Student: What stands out at this site on our target, an endonuclease/exonuclease/phosphatase family protein from the Bacteroidota/Chlorobiota group?

Tutor: A greasy isoleucine on a strand, with acidic residues close by. The structures and outcomes we discuss are all model predictions, so experiments could tell a different story.

Student: Here is the target, possibly one domain of the protein: MGFTEPSTHLKVMSFNIRYDNPGDGEHAWDHRKDRVINLIHFYQPDIFGLQEAVHHQVTYVEDHFPDYKRVGVGRDDGKQKGEYSPLFFNASAFEMIDSGTFWLSTTPDKPSKDWDAALPRIATWALLRRTNTNDTLLACNTHFDHRGEKARVESAKLLKSKLPQLAQKHPLILTGDFNSTPTSDPYKTLAGGNTLKDAYKQSEITAVGPYRSFGGFEVVADGQGERIDYIFVSDKIKVHRYATITEEQDGSYPSDHFPVFAEISW

And here is the starting nanobody: DVQLQASGGGSVQAGGSLRLSCVASQNISSFSVLGWYRQVPGSQRERVALIFRESLDFAGSVEGRFTISRDNAKNSIYLQMNNLKPEDSAVYYCRALQNNFYWGQGTQVTVSS

Computed backbone of the complex, before any changes:
């Protein structure tokens, strides 16, 4: 026995893949890009959001996932310049109804930065119709500023305002690198109220993997690293399981962040 | 490319009705998404009503008051807006998805109290 209803469960991943910086030496993209690809292939997420991907990293991932579609633009110009926060979704499981990008600023319709942000930051979203259930889901992926605490708080407020308007009556997931720990004001703003819930805390069974989501390319980091990567879900979504994925090969990690992964339904 | 021509906007008193039309330059029978968005100056475009294949989706603020339909023979999409409220005043845009998303030019709807 064992009835599985696979068409109702979704696999979601958030993965900061570290931008291509030649100064990373042995950790530069060319040395680790296939580990990134292989990890995502193995877990087969129905939807995944990436952070820190520059254009050639985005196209590399696209080329290795021909059954997926991608939305997202570069944060610097709304085209190809700068880091993306792209969303990828399995085209056999979803059809796109709508999509867009907004900047985490007071002028969200155009490339911009505000408050104490060091860099322009974006949220990428897609309204997706599931082909087998005809349910609709809003997915959003983002990457909060790494320096500006006020910018992160204001970004959290902006998301809490815009995402319900985009989702309307439909379920909502939010993936990202929030550069914010669970005790911080940006996290409290996101997780406060009833709109968004931390998938780690909502998991029906004990989460697997370390608490931290940032490892800095380290093999072992006792008491080091923070949980700053999250999957948030709206109230109606059940989280069946959650993992922080620490896959490595001979001490070589695919990124300085670990992917976070959840299986959900509603 | 697909061209969309929206029409039927105008001024009406609260409680009134308007019917918007959008004519596509190509056969719409194969389009996966057809629908209407609206925008008030200074705000983002709001999704109002969509036809996704055989399914309909409405914003909560218009549900029960607006209906959406298509006429494949005329390559047209319609939005019937009943019991209009001042809050419905906006520029209305039709939108379509085939391989890419396409927007029509807007048509102004003004509802006076």

Tutor: We number each chain sequentially, without an antibody scheme. That isoleucine is the target's Ile97. Every swap is in the binder, and each trial is compared with the best design so far, the reference.

Student: Take Phe58→Val/Phe101→Ile. Phe58 in CDR2 grazes target Lys169, while Phe101 in CDR3 rests on target Met96, Ile97 and Asp98. Is predicted binding tighter, looser or the same?

Tutor: Looser, with no reliable placement on the target. Losing the better-packed ring, Phe101, may be the cause, but the swaps come together.

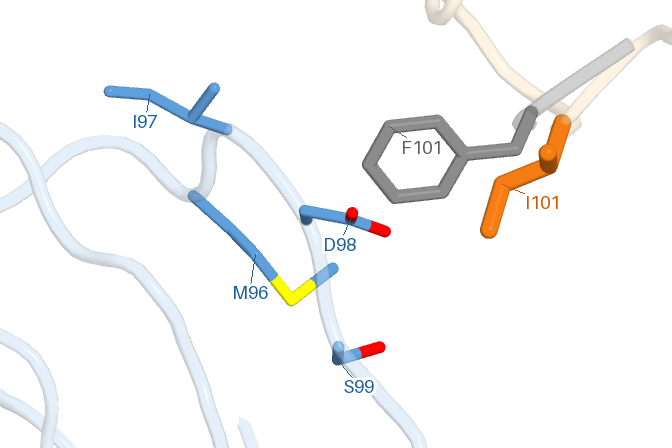
Phe101→Ile laid onto the earlier pose beside target Met96 to Ser99, with the old side chain gray, the new one orange and target residues blue. Dashes in these pictures mark polar contacts in a single prediction; the discussion ignores those that don't recur across predictions.

Student: In CDR2, Ser55 hydrogen-bonds to target Arg129 and Asp57 to target His170. Would Ser55→Asp/Asp57→Glu make the binder better?

Tutor: Probably, yes, and it becomes the reference. Both new acids form salt bridges with Arg129. Asp55 also hydrogen-bonds to target Asn134, and Glu57 keeps the His170 bond. Pairing with the arginine seems to outweigh losses elsewhere, including binder Glu63's salt bridge to target Lys169.

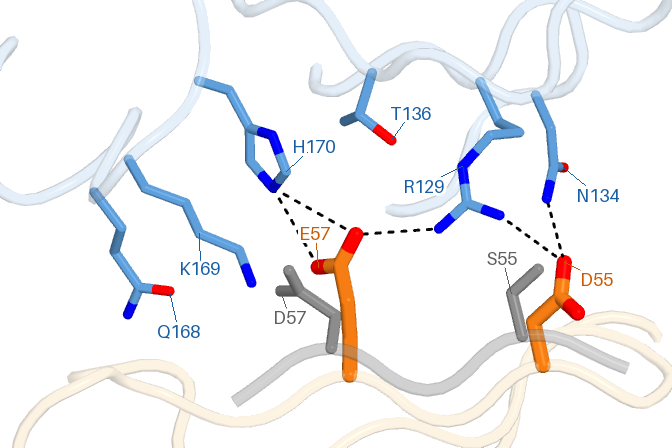
Ser55→Asp/Asp57→Glu, with target Arg129, Asn134 and His170 among the residues drawn.

Student: Should I expect Phe101→Val alone, at the ring covering target Met96 to Asp98, to boost binding?

Tutor: No, expect a steep decline. The binder has no convincing pose. Valine is hydrophobic too, but probably too small to cover that stretch of strand.

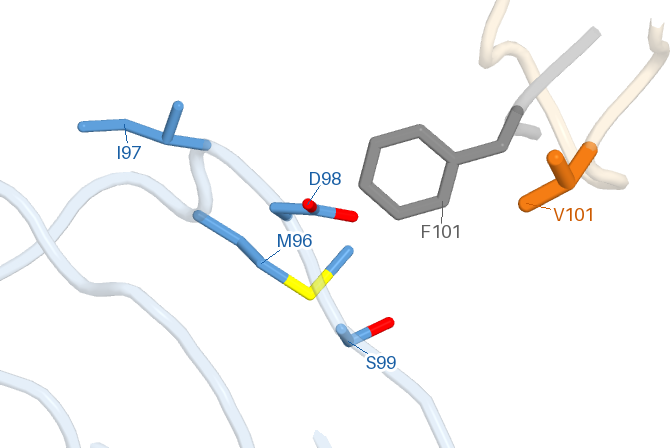
Phe101→Val beside target Met96, Ile97, Asp98 and Ser99.

Student: Glu57 links target Arg129 and His170. Is Glu57→His likely to strengthen binding?

Tutor: No, it probably weakens it greatly, and the docking becomes uncertain. Histidine can hydrogen-bond, but it lacks the negative charge that seems to suit this basic patch.

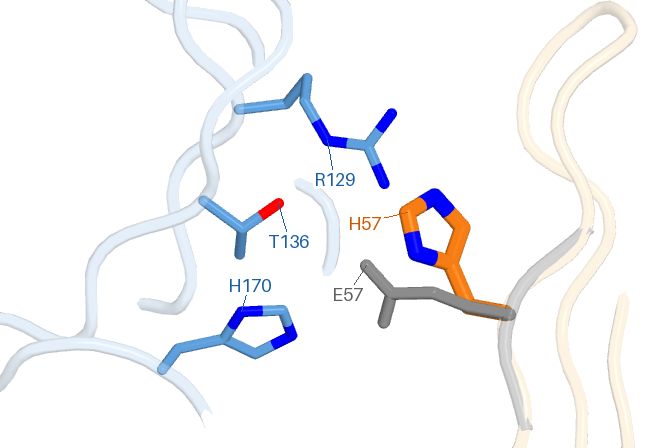
Glu57→His laid onto the earlier pose near target Arg129, Thr136 and His170.

Student: Arg53 in CDR2 pairs with target Glu95, and Leu97 in CDR3 brushes target Met96. I'm curious whether Arg53→Lys/Leu97→Ser holds the target more firmly than the reference does.

Tutor: No, less firmly in the prediction. Lys53 keeps the salt bridge, while Ser97 makes no lasting contact. Binder Arg95 gains a bond to target Ile97's backbone, but Phe101 stops packing against that residue. The lost packing may matter, though neither swap can be singled out.

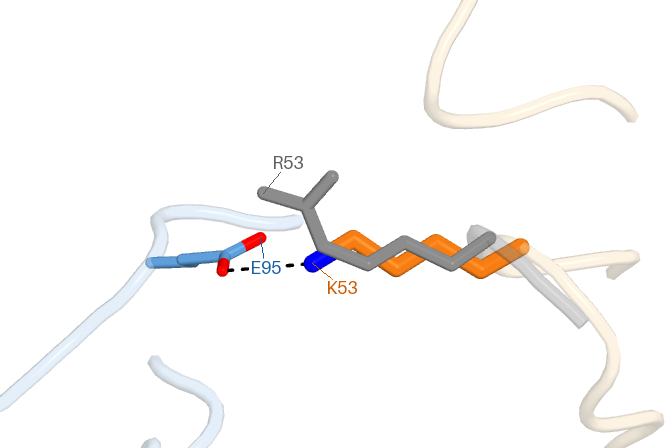
Arg53→Lys opposite target Glu95.

Student: Asn99 in CDR3 has no regular contact with the target. What is the predicted verdict on Asn99→Asp?

Tutor: Tighter, so it joins the reference. Asp99 has no regular partner in this model either, so the contacts leave the gain unexplained.

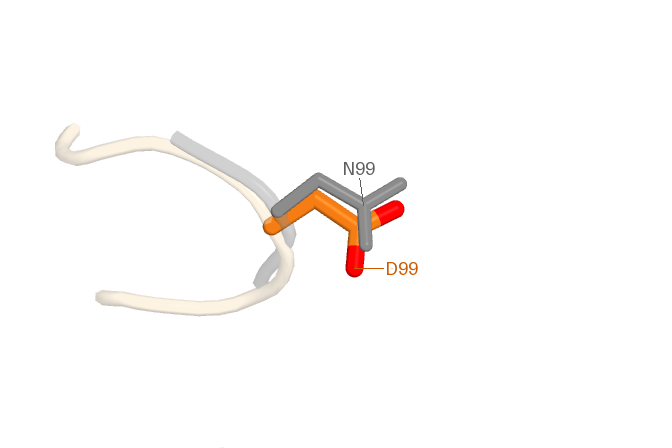
Asn99→Asp, with no target residue near enough to draw.

Student: Would Glu57→Asp/Arg95→Gly improve things? Glu57 holds target Arg129 and His170, and Arg95 in CDR3 forms a salt bridge with target Asp98.

Tutor: Probably not; it looks far worse, with no dependable pose. The starting design docks with Asp57, so I suspect the removal of Arg95's charge, though this pair cannot establish that.

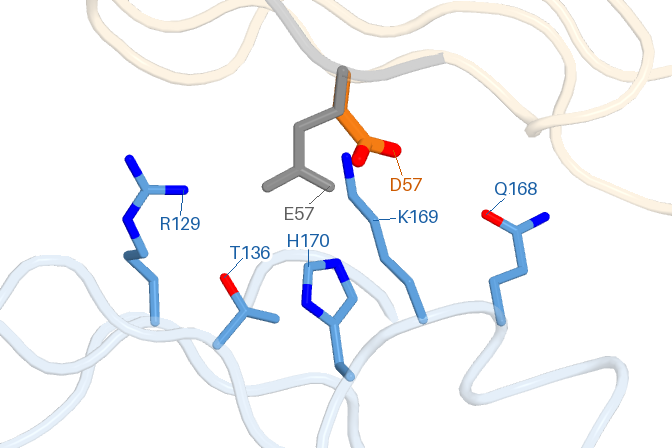
Glu57→Asp laid onto the earlier pose, with target Arg129, Lys169 and His170 among the residues drawn.

Student: Should I expect a boost from Glu57→Asn, again at the link between target Arg129 and His170?

Tutor: No, expect a large drop, and the binder finds no clear placement. Asparagine is polar but neutral. Together with histidine, it suggests this position needs a negative charge.

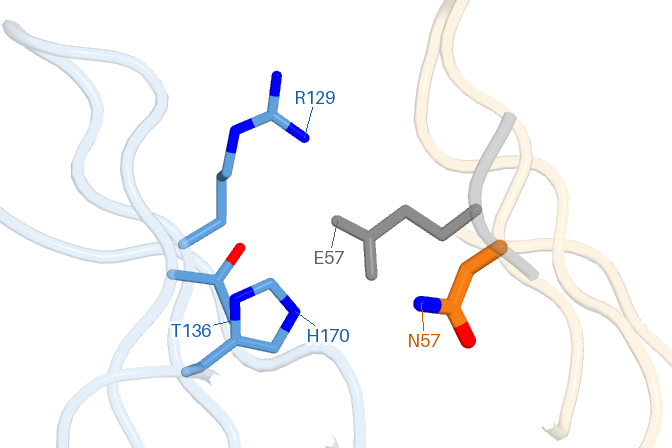
Glu57→Asn near target Arg129, Thr136 and His170.

Student: Val33 in CDR1 leans on target Ile97, and Leu56 in CDR2 has no steady partner. Is Val33→Thr/Leu56→Pro likely to strengthen binding?

Tutor: Yes, likely, and both are carried forward. Thr33 keeps the packing and hydrogen-bonds to Ile97's backbone, while Pro56 stays out of contact. Binder Leu50 now packs on Ile97, and Arg95 and Phe101 reach target Ser99. Some contacts go, including Glu57's bridge to Arg129. Threonine offers valine's shape plus a hydroxyl, a plausible advantage, but proline may help by stiffening its loop.

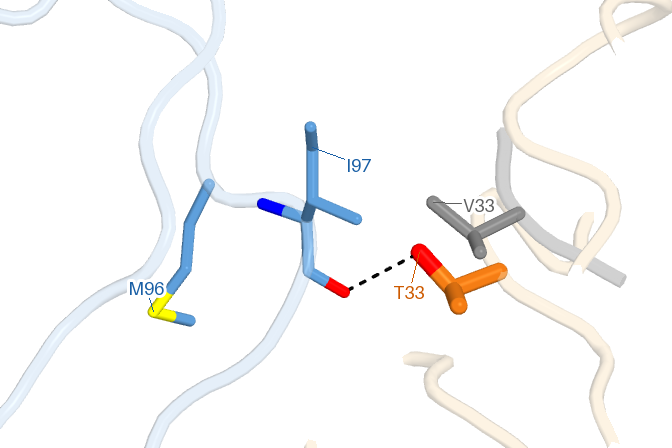
Val33→Thr beside target Met96 and Ile97.

Student: Thr33 now grips target Ile97, and Phe101 lies over target Met96, Asp98 and Ser99. Does Thr33→Pro/Phe101→Gln hold the target more firmly?

Tutor: No, far less firmly by prediction. Pro33 still packs on Ile97 but cannot donate the hydrogen bond, and Gln101 makes no lasting contact. Binder Gln44 and Arg47 find new partners in target Asp109 and Asp98, suggesting the binder shifts after losing both holds on the strand.

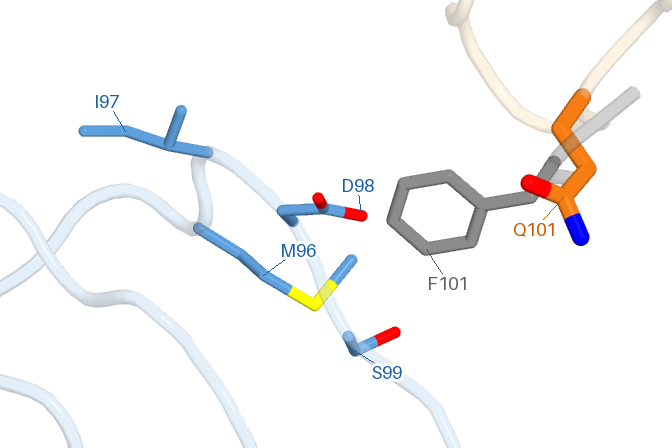
Phe101→Gln beside target Met96, Ile97, Asp98 and Ser99.

Student: Leu50 in CDR2 packs against target Ile97, and binder Leu97 skims target Met96 and Ile97. Your predicted verdict on Leu50→Trp/Leu97→Val?

Tutor: About the same, so the reference stands. Trp50 only brushes target Ile97, Leu127 and Gln168, and Val97 remains peripheral. Binder Gly60 gains a backbone bond to Gln168 as Arg47 loses its bonds there, so the changes may cancel.

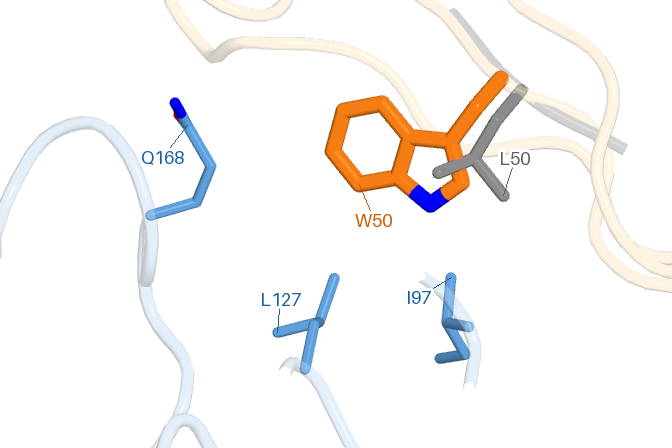
Leu50→Trp near target Ile97, Leu127 and Gln168.

Student: Ala59 in CDR2 lightly touches target Gln168, and Phe101 covers target Met96, Asp98 and Ser99. Would Ala59→Tyr/Phe101→Leu be better?

Tutor: Probably not; it looks much worse, with no trustworthy pose. Tyrosine may crowd Gln168, or leucine may be a poor substitute for a flat ring.

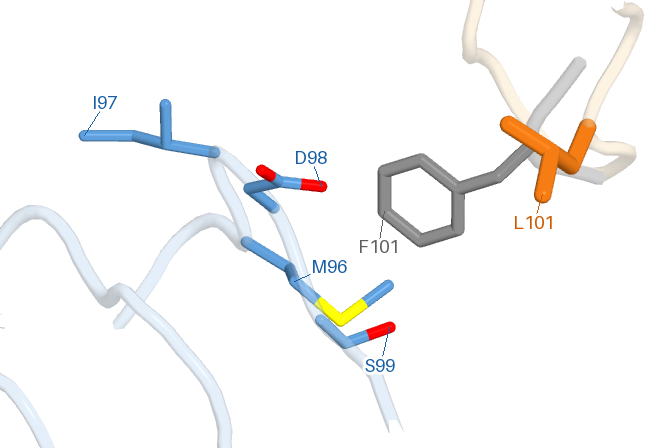
Phe101→Leu beside target Met96, Ile97, Asp98 and Ser99.

Student: Should I expect a boost from Ser29→Thr/Arg53→Lys/Leu97→Gly/Asn100→Asp? Ser29 in CDR1 and Asn100 in CDR3 have no steady contacts, Arg53 pairs with target Glu95, and Leu97 skims the strand.

Tutor: Yes, a boost is likely, and this becomes the reference. Lys53 keeps the salt bridge, and the other new residues make no steady contact. Binder Arg47, Phe52 and Glu57 gain packing on target Gln168, Met96 and His170 respectively, while Phe101 leaves Ser99. The loops may settle better, but no single swap earns the credit; Lys53 also appears in the weaker pairing with Ser97.

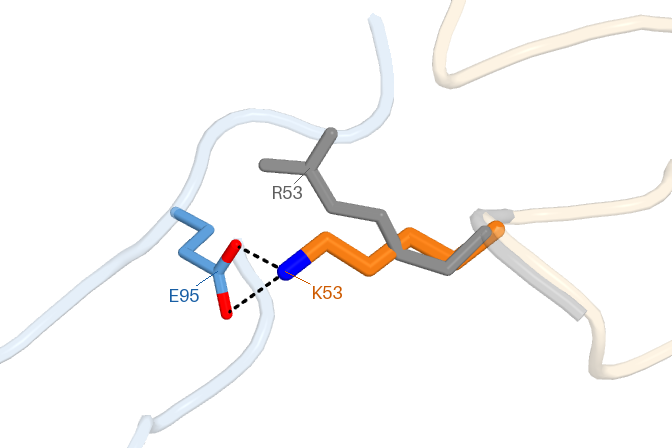
Arg53→Lys facing target Glu95.

Student: In CDR1, Ser32 grazes target Met96 and Leu34 has no regular target contact. Is Ser32→Asp/Leu34→Ala likely to strengthen binding?

Tutor: No, probably neutral, and neither is kept. Ala34 stays out of contact. Asp32 sits near the like charge of target Glu95, but any repulsion appears small or offset.

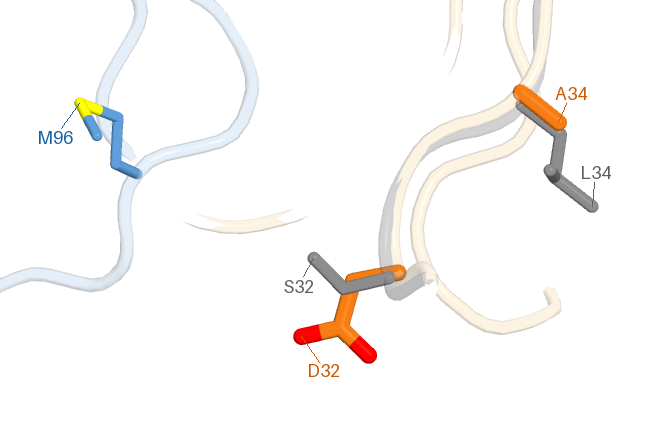
Ser32→Asp/Leu34→Ala near target Met96.

Student: Binder Arg95 pairs with target Asp98 and bonds to target Ser99's backbone. I wonder whether Arg95→Leu gives a firmer hold.

Tutor: No, the predicted hold is far weaker. Leu95 makes no lasting contact. Leucine supplies neither charge nor a side-chain hydrogen bond, which probably explains the loss and supports our suspicion about Arg95→Gly.

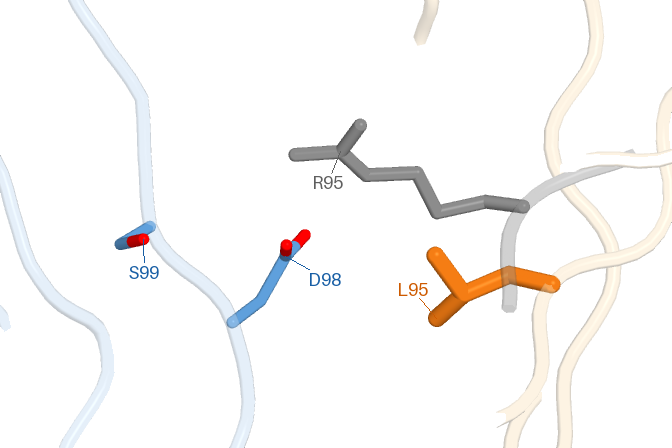
Arg95→Leu beside target Asp98 and Ser99.

Student: Which design comes out best overall?

Tutor: The one carrying Ser29→Thr/Val33→Thr/Arg53→Lys/Ser55→Asp/Leu56→Pro/Asp57→Glu/Leu97→Gly/Asn99→Asp/Asn100→Asp. It is predicted to bind far better than the start, with a confidently modelled interface. Here Asp99 does form a salt bridge, with target Lys69.

Its sequence is: DVQLQASGGGSVQAGGSLRLSCVASQNITSFSTLGWYRQVPGSQRERVALIFKEDPEFAGSVEGRFTISRDNAKNSIYLQMNNLKPEDSAVYYCRAGQDDFYWGQGTQVTVSS

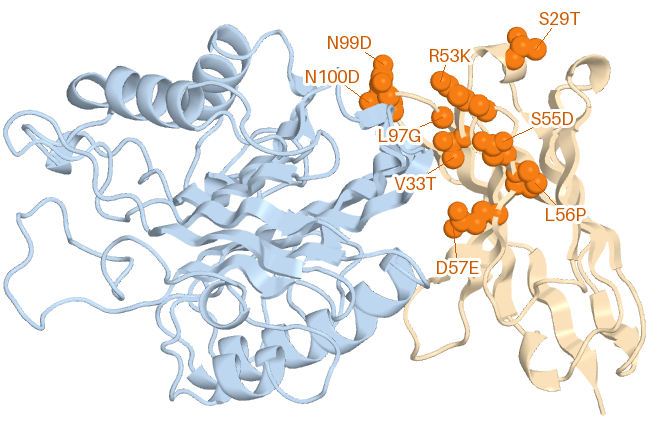
The final complex, with the target pale blue, the binder pale orange and side chains that differ from the start as orange spheres.

Student: So what does this target want from a binder?

Tutor: The predictions favor covering the target's Met96 to Asp98 strand with Phe101, supported by Phe52 and Leu50, with Thr33 bonding to the backbone. They favor matched charges around it: Arg95 against target Asp98, lysine or arginine at 53 against target Glu95, and acids at 55 and 57 toward target Arg129 and His170. Framework Tyr37, Gln44 and Arg47 add hydrogen bonds to target Asp98, Lys162 and Gln168, though no trial swaps them.

They disfavor neutral residues at binder position 57, removing Arg95's charge, and replacing the Phe101 ring: every design with an aliphatic or polar residue there fares worse.